# Reshaping a minibinder's interface with TrbG

The target is the conjugal transfer protein TrbG from Prosthecochloris, or possibly one domain of it: MRQIMTALLLAAAMIVLPQRIPALSGEPGDSACAHRYHTGVQTMQYDYDQDVVFNVYTYPRGMTDVAFEPGERILQHVFAGRNENWTIREVSGTSGMNVQEHLFVSSSRHDCMASMIVVTDRRTYHLTLCGNADAWMDRVEWNYPLRSDDE

The starting design is an 85-residue minibinder: SDEEKLEEAKKEIKEKFKELYEQGLSKEELIEKGKELVLEIFKKYNLDPVKVLIASGVDPKGQEKKEVDFHIQAGLNSLLNEFSQ

Folding the sequences together gives this model.
């Protein structure tokens, strides 16, 4: 049975889907020594909203830096995935004079998804973690807009 | 058909983005101009980037502009990697 509908949906994909990075797609080899043209840090900058679930795209052998607001402290993260497919690590760093909390996220497989909730001293983040070899975020951060009811 | 339009749009994007690449622009300028190019060509072919993204299996979760921008950038980075080889 032909998958004509599947082929049609794939043909409607964004430009990013036709290109695979050979070192990640099948044979990682000595990628630390390979000079791939990595166009710098691919950052997603969302606008924070407590009613939004945010996608976090990561990939096997890569690491996504989920960076929180400077001065914000992670109290707890709760992960609802299979541990063998994911690496999640809290890391504290700096941003200017402030401590900045991070979660470093990686998946061991493409096409795996998991839910994570991060509770901080300021807010709650609802995240969907997506392992995806064709698109990834090196860094996820948020804009924290002034309250729309201010002024 | 929308499938045919998308394939033509992708071909034109790649051709014109390669011309930008060959000008020796900075990476920042290449990405900025490339994003404008992709959106211009989608308009030319009457393609909606959000509908294309959803059809590819991405759930934007109400963050359509952010998701479109990210996926365009990721695609342009892929093309730059291809051109540099």
């Amino acid at each position: 049975m032909r998958q004509i509908m599947t082929a049609l949906l794939l043909a409607a994909a964004m430009i990013v889907l036709p290109q695979r990075i050979p070192a990640l797609s099948g044979e990682p080899g000595d990628s630390a020594c390979a000079h791939r043209y990595h166009t710098g840090v691919q950052t997603m900058q969302y606008d924070y909203d407590q009613d939004v679930v945010f996608n976090v795209y990561t990939y096997p052998r890569g690491m996504t830096d989920v960076a929180f607001e400077p001065g914000e402290r992670i109290l707890q993260h709760v992960f609802a995935g299979r541990n063998e497919n994911w690496t999640i690590r809290e890391v504290s760093g700096t941003s200017g004079m402030n401590v900045q909390e991070h979660l470093f996220v990686s998946s061991s497989r493409h096409d795996c998804m998991a839910s994570m909730i991060v509770v901080t001293d300021r807010r709650t983040y609802h995240l969907t973690l997506c392992g995806n070899a064709d698109a990834w975020m090196d860094r996820v951060e948020w804009n924290y807009p002034l309250r729309s009811d201010d002024e | 058909s929308d499938e045919e339009k998308l394939e033509e749009a992708k071909k034109e994007i790649k051709e014109k983005f390669k011309e930008l690449y060959e000008q020796g622009l900075s990476k920042e300028e290449l990405i900025e101009k490339g994003k404008e190019l992709v959106l211009e060509i989608f308009k030319k072919y009457n393609l909606d980037p959000v509908k294309v993204l959803i059809a590819s299996g991405v759930d934007p979760k109400g963050q359509e502009k952010k998701e479109v921008d990210f996926h365009i950038q990721a695609g342009l980075n892929s093309l730059l990697n291809e051109f540099s080889q």

The site centres on target strands carrying M44, Y46, D47, N55 and Y57, bordered by loops around T39 and M137 and a helical stretch around I15. The binder faces it mainly with helix 4 and the preceding loop. All structures and binding outcomes here are computational estimates, and none has been measured. Each variant mutates the baseline, meaning the best binder so far.

## Helix 4 and the target's strands

The first variant combines S56A in helix 3 with K66Q in helix 4, and the modelled interface deteriorates. Binder K66 forms a salt bridge with target D47 and a hydrogen bond to the Q45 backbone. Neutral glutamine gives up both, although it hydrogen-bonds to D47 and still lies against M44 and Y46. The binder also shifts, and its I13 loses target I15, so the cost cannot be assigned to the missing charge alone.

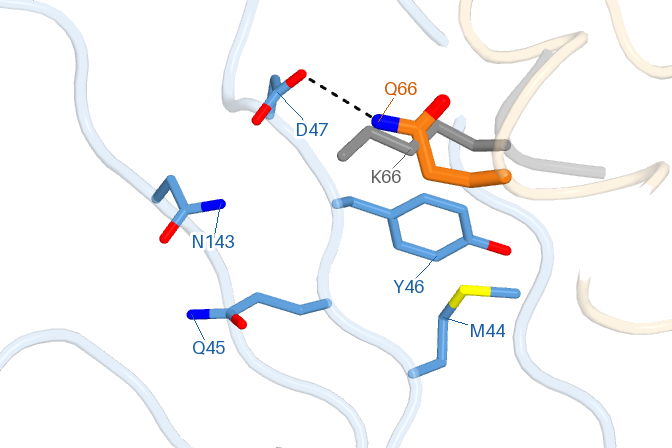
K66Q beside target M44, Q45, Y46 and D47, with the old side chain gray, the new one orange and target residues blue. Each close-up shows one of several predicted models, with close polar atoms joined by dashes; the text goes by what most predictions agree on, which may be fewer bonds.

With E3Q and E7L in helix 1 and H71M in helix 4, the modelled interaction gets much weaker. No reliable placement of the binder emerges. The two glutamates have little contact to lose, whereas H71 rests against target Y57, making removal of its ring a plausible but unproven cause.

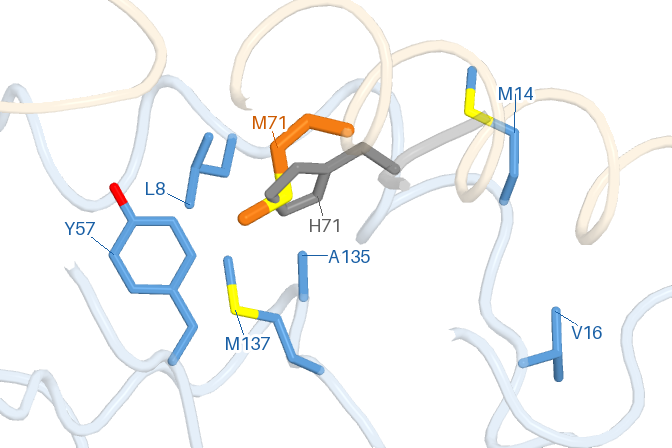
H71M among target V16, Y57, A135 and M137.

A variant carrying K61R in the loop and F70I in helix 4 is predicted to bind more weakly. Arginine adds hydrogen bonds to target N55 and T128. However, F70 spans target Q42, M44, Y57, W136 and M137, while isoleucine reaches only M44 and M137. The smaller, branched side chain probably covers this largely hydrophobic patch less well.

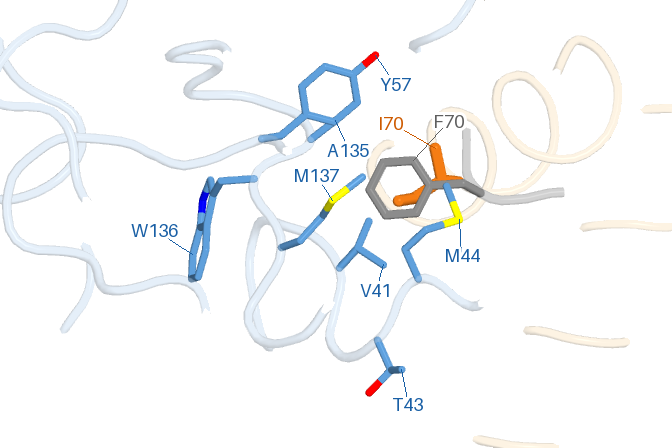
F70I with target M44, Y57, W136 and M137.

K10S, K27L and K66I together make the modelled interface deteriorate. Binder S10 still meets target I15, but L27 trades a hydrogen bond to the T39 backbone for contact with Y37. I66 stays against target M44 and Y46 yet cannot bond to D47 or Q45. These lost polar contacts may account for the decline.

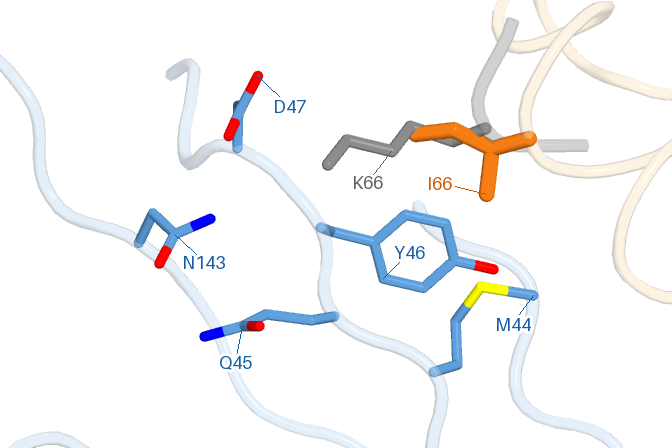
K66I alongside target M44, Q45, Y46 and D47.

When Q63D in the loop accompanies E82P late in helix 4, the modelled interaction gets weaker. Binder Q63 touches target Y46 and V52; the shorter aspartate keeps only Y46 and brings a negative charge near target D47. Proline leaves a marginal contact unchanged but may disturb the helix.

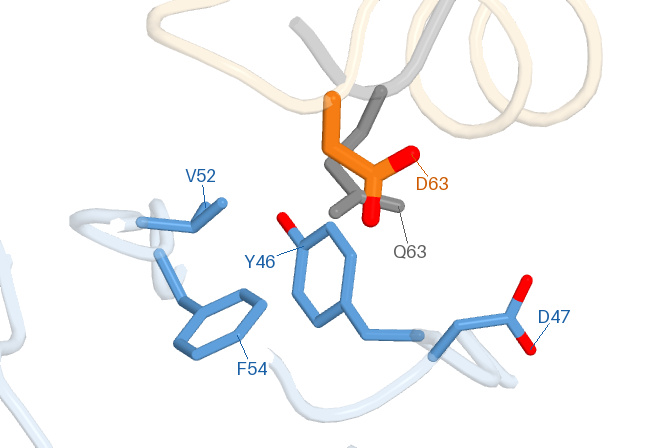
Q63D near target Y46, D47, V52 and F54.

The combination of Q63V, N81W and S84V is predicted to bind far more weakly. The complex has no dependable arrangement, so new contacts cannot be read. Valine shortens the side chain facing target Y46 and V52, and tryptophan adds considerable bulk where binder N81 meets target Y37. Binder S84 has no lasting contact to lose.

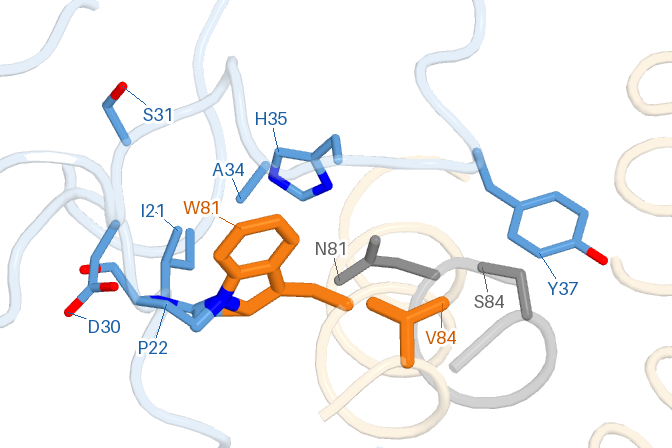
N81W and S84V near target A34, H35 and Y37.

## Helix 3 and the adjoining face of helix 4

L53Y and A55G in helix 3, with L80V in helix 4, cause the modelled interface to deteriorate sharply. The binder's position becomes uncertain. None of the original residues does more than graze the target, so direct contacts do not explain the result. Glycine and valine both favor helices less than the residues they replace, which could unsettle the fold.

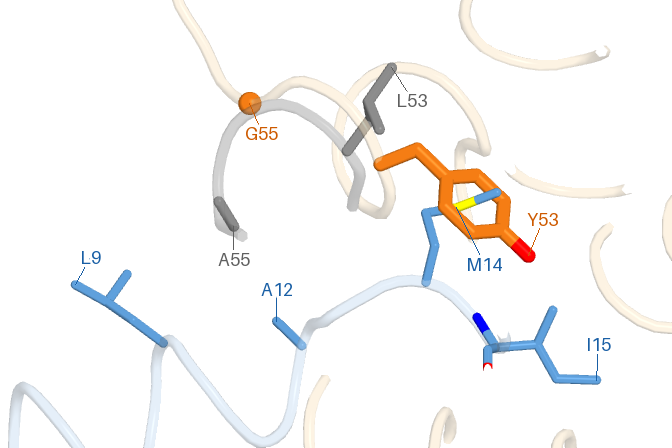
L53Y and A55G near target L9, A12, M14 and I15, with the variant overlaid on the earlier design's pose.

For A55K, E67I and G75Y, the modelled interaction gets weaker. Binder E67, in helix 4, hydrogen-bonds to target Y46, N55 and Y57. Isoleucine cannot make these bonds and touches only Y46, leaving N55 and Y57 behind. Binder K55 and Y75 offer almost no contact in compensation.

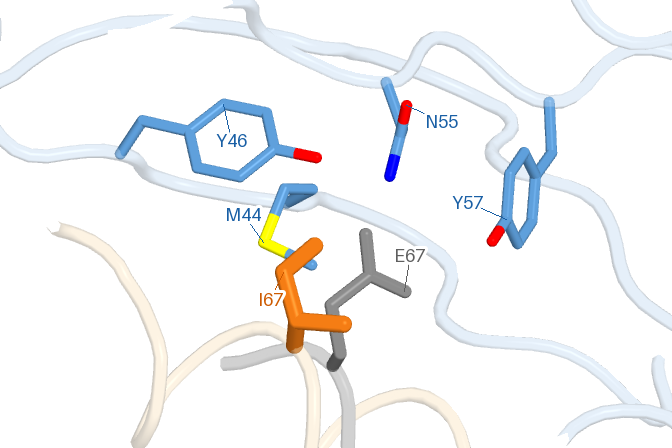
E67I facing target M44, Y46, N55 and Y57.

With K66Q, E67L and G75A, all in helix 4, the modelled interface improves. Leucine also forfeits the glutamate's hydrogen bonds, but unlike isoleucine it lies against target N55 and Y57. Binder Q66 bonds to target D47, and in the shifted complex binder Q63 gains hydrogen bonds to target Y46 and the V53 backbone, along with contact to F54. A75 has no persistent target contact but may steady the helix. Because K66Q also appears in a weaker variant, the gain is best credited to the combination. All three mutations enter the baseline.

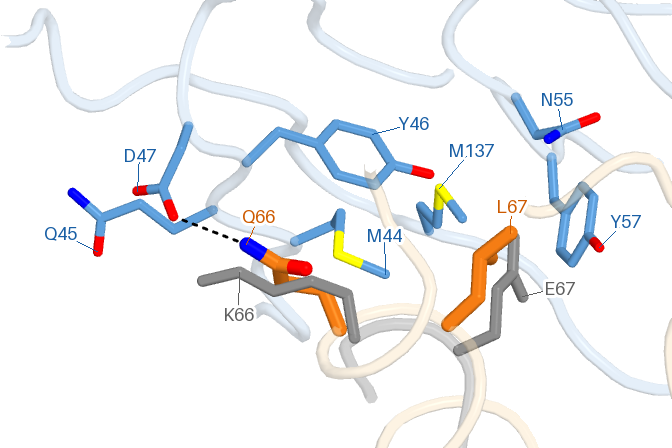
K66Q and E67L against target M44, Y46, D47, N55 and Y57.

Adding S56A and S78A leaves the modelled interface essentially unchanged. Binder A56 only brushes target V16 and L17, and A78 exchanges a faint contact with Y37 for one with L24. Both positions seem peripheral, and neither mutation is kept.

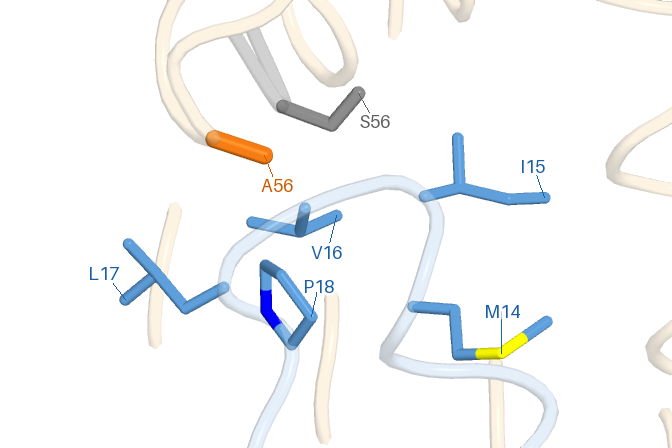
S56A near target M14, I15, V16 and L17.

Pairing S56A with the loop mutation D59N makes the modelled interaction stronger. Binder residue 59 keeps its backbone hydrogen bond to target N55, while A56 comes only lightly against target A7 and A11. These contacts do little to explain the gain. Removing the loop's aspartate charge may help the binder settle differently, although D59N is not tested alone. Both mutations join the baseline.

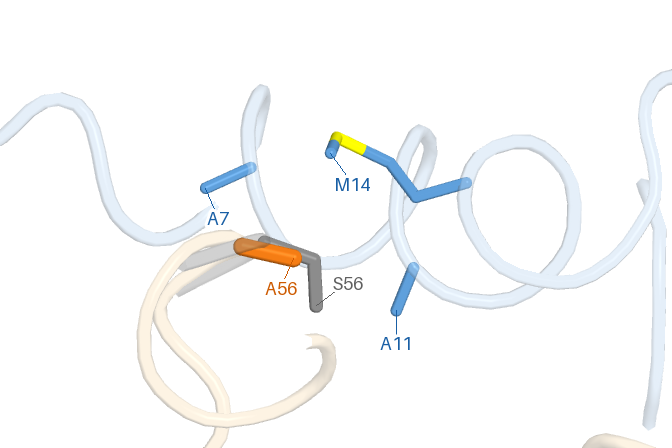
S56A near target A7, A11 and M14, with the old binder superimposed on the new pose.

The variant with V52A and L67D is predicted to bind much more weakly. No convincing complex forms in the model. Alanine trims the binder valine that now touches target M14, and aspartate replaces the leucine against target N55. The starting glutamate shows that an acid can occupy position 67, but aspartate is shorter and may pay the cost of burial without reaching the same partners.

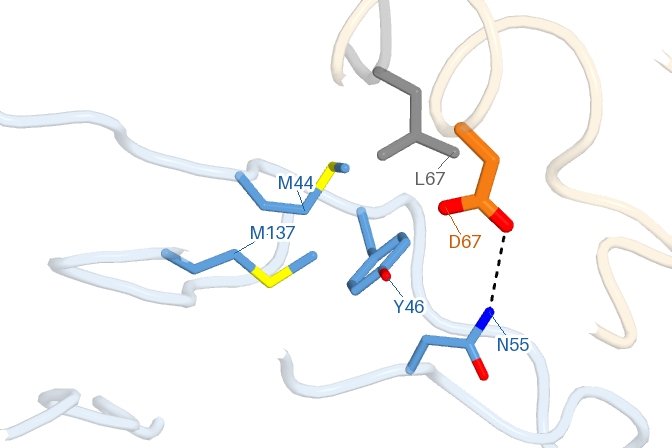
L67D surrounded by target M44, Y46, N55 and M137.

## The contacts of helix 4 and its preceding loop

F70M, L80A and N81K bring a large deterioration of the modelled interface. Methionine retains target M44, Y57 and M137 but loses G40, V41, A135 and W136, again suggesting that position 70 benefits from a broad ring. Further along helix 4, both L80 and N81 contact target Y37, the latter also bonding to its backbone. Their replacements lose that hold, so two separate patches suffer together.

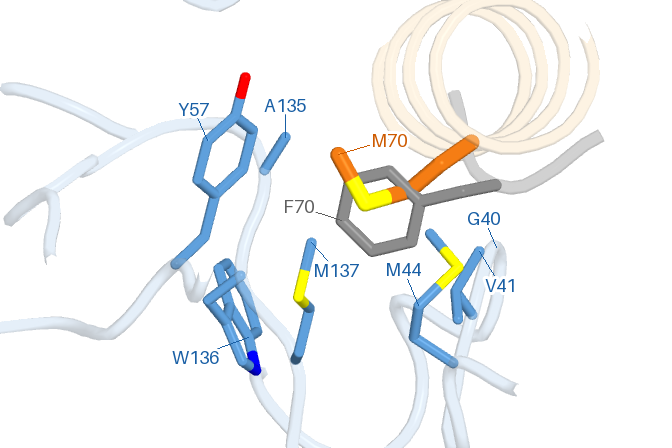
F70M amid target G40, V41, M44, Y57, A135, W136 and M137.

With A56V, G62L and Q66S, the modelled interaction becomes far weaker. The prediction cannot place the binder with any certainty. Serine shortens the side chain that reaches target D47. Binder A56 and G62 hardly meet the target, but enlarging them could crowd the site or, in glycine's case, restrict the loop's turn.

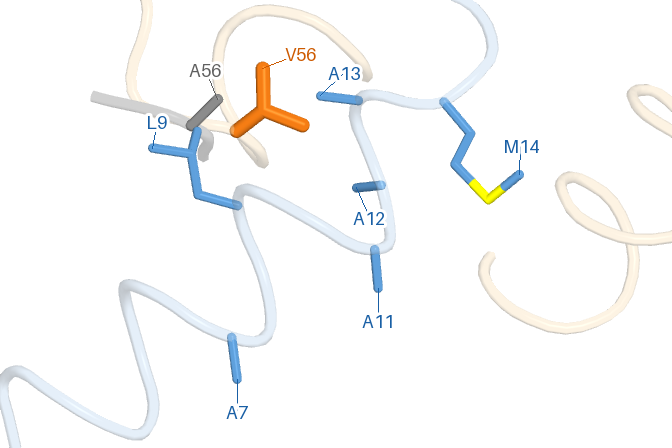
A56V beside target A7, A11, A12 and M14.

Q66S combined with V52F is predicted to bind more weakly. Binder S66 still touches target M44 and Y46 but lacks the hydrogen bond to D47, probably for want of reach. In helix 3, the bulkier F52 loses valine's contact with target M14 and finds no stable substitute.

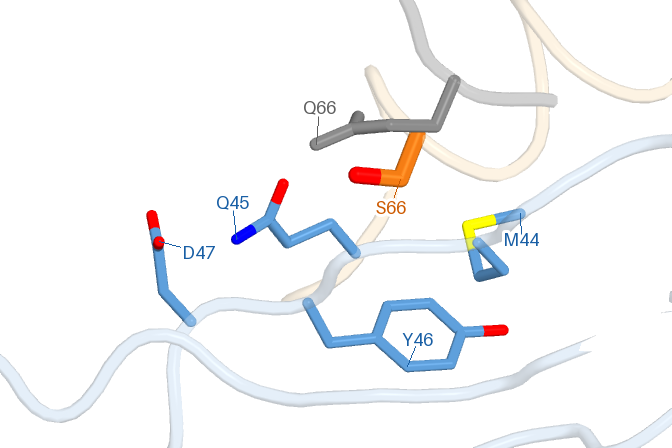
Q66S opposite target M44, Q45, Y46 and D47.

On introducing Q63L and Q73N, the modelled interface deteriorates markedly. In the baseline, binder Q63 hydrogen-bonds to the target's V53 and N55 backbones and to the N55 side chain. Leucine preserves contact with Y46 and F54 but has no amide for those bonds, and binder N59 loses its own bond to N55. Binder Q73 has only a glancing contact to give up, so position 63 is the likelier cause.

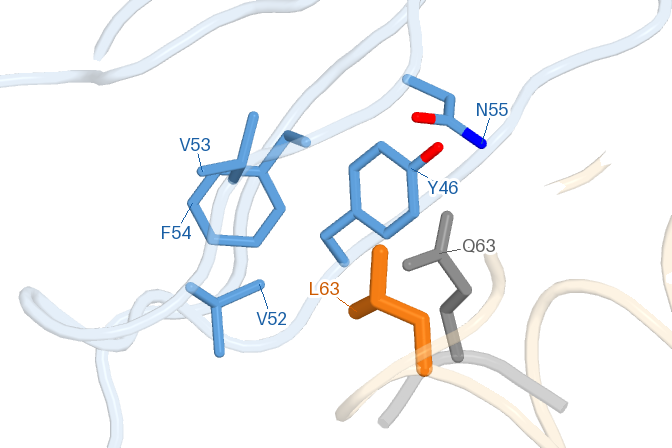
Q63L against target Y46, V52, V53, F54 and N55.

N59H, K61F and Q66K make the modelled interaction much weaker. Lysine restores the salt bridge with target D47 and the bond to the Q45 backbone, but leaves M44. Binder H59 keeps its backbone bond and F61 remains marginal, yet the binder moves and its Q63 stops bonding to target N55. The salt bridge apparently cannot offset these losses.

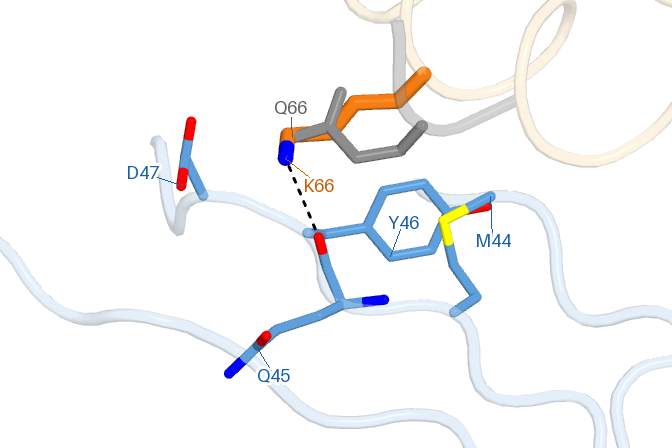
Q66K with target M44, Q45, Y46 and D47.

A variant bearing Q63M and Q73Y is predicted to bind far more weakly. Tyrosine makes fuller contact with target G40 and V41, and methionine lies along Y46, F54 and N55. As with leucine, however, the hydrogen bonds from position 63 disappear, together with that of binder N59. This repetition suggests that hydrophobic contact cannot replace the glutamine's amide.

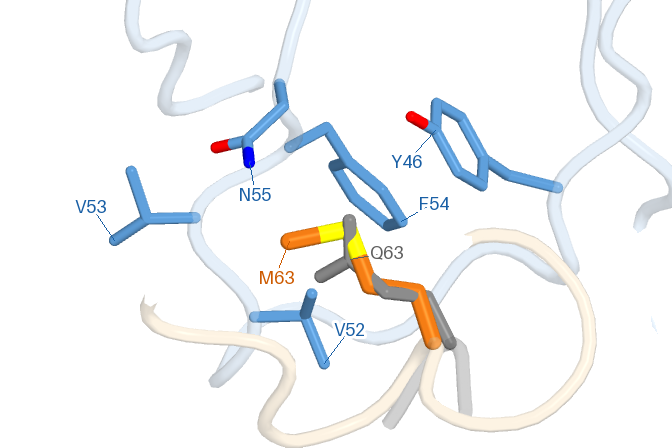
Q63M alongside target Y46, V53, F54 and N55.

## The interface as a whole

The best design carries S56A, D59N, K66Q, E67L and G75A. Its complex is confidently modelled, and it is predicted to bind much more tightly than the starting design.

Its sequence is: SDEEKLEEAKKEIKEKFKELYEQGLSKEELIEKGKELVLEIFKKYNLDPVKVLIAAGVNPKGQEKQLVDFHIQAALNSLLNEFSQ

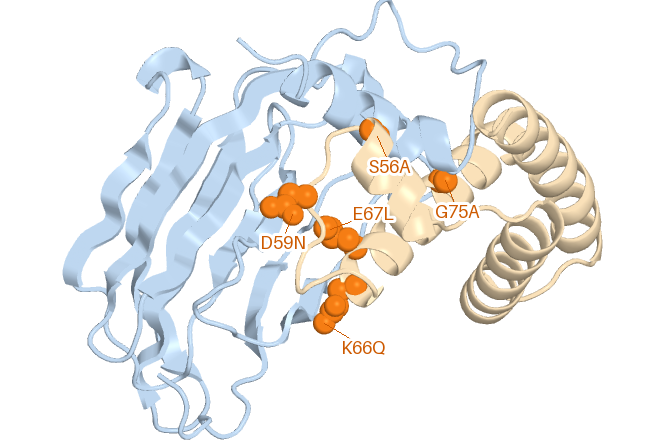
The whole final complex, with the target pale blue, the binder pale orange and side chains that differ from the start as orange spheres.

Because every variant changes several residues, preferences at individual positions remain inferences. The predictions favor glutamine at binder position 63, bonding to target V53 and N55, with a neutral N59 nearby whose backbone also holds N55. Position 66 suits a long polar side chain that reaches target D47 while lying against M44 and Y46. Glutamine serves there when accompanied by leucine at 67, which covers target N55.

Position 70 favors phenylalanine, spread across target M44, Y57, W136 and M137, with binder H71 bonding to Y57 beside it. Binder N77, L80 and N81 secure the target's Y37 to T39 loop, while binder K10 and V52 meet the helical stretch at M14. Alanine suffices at binder positions 56 and 75.

The predictions discourage hydrophobic or acidic replacements at 63, serine or isoleucine at 66, aspartate or isoleucine at 67, and loss of the ring at 70. Above all, they disfavor gaining a salt bridge or extra hydrophobic contact at the expense of the loop's hydrogen bonds to the target strand.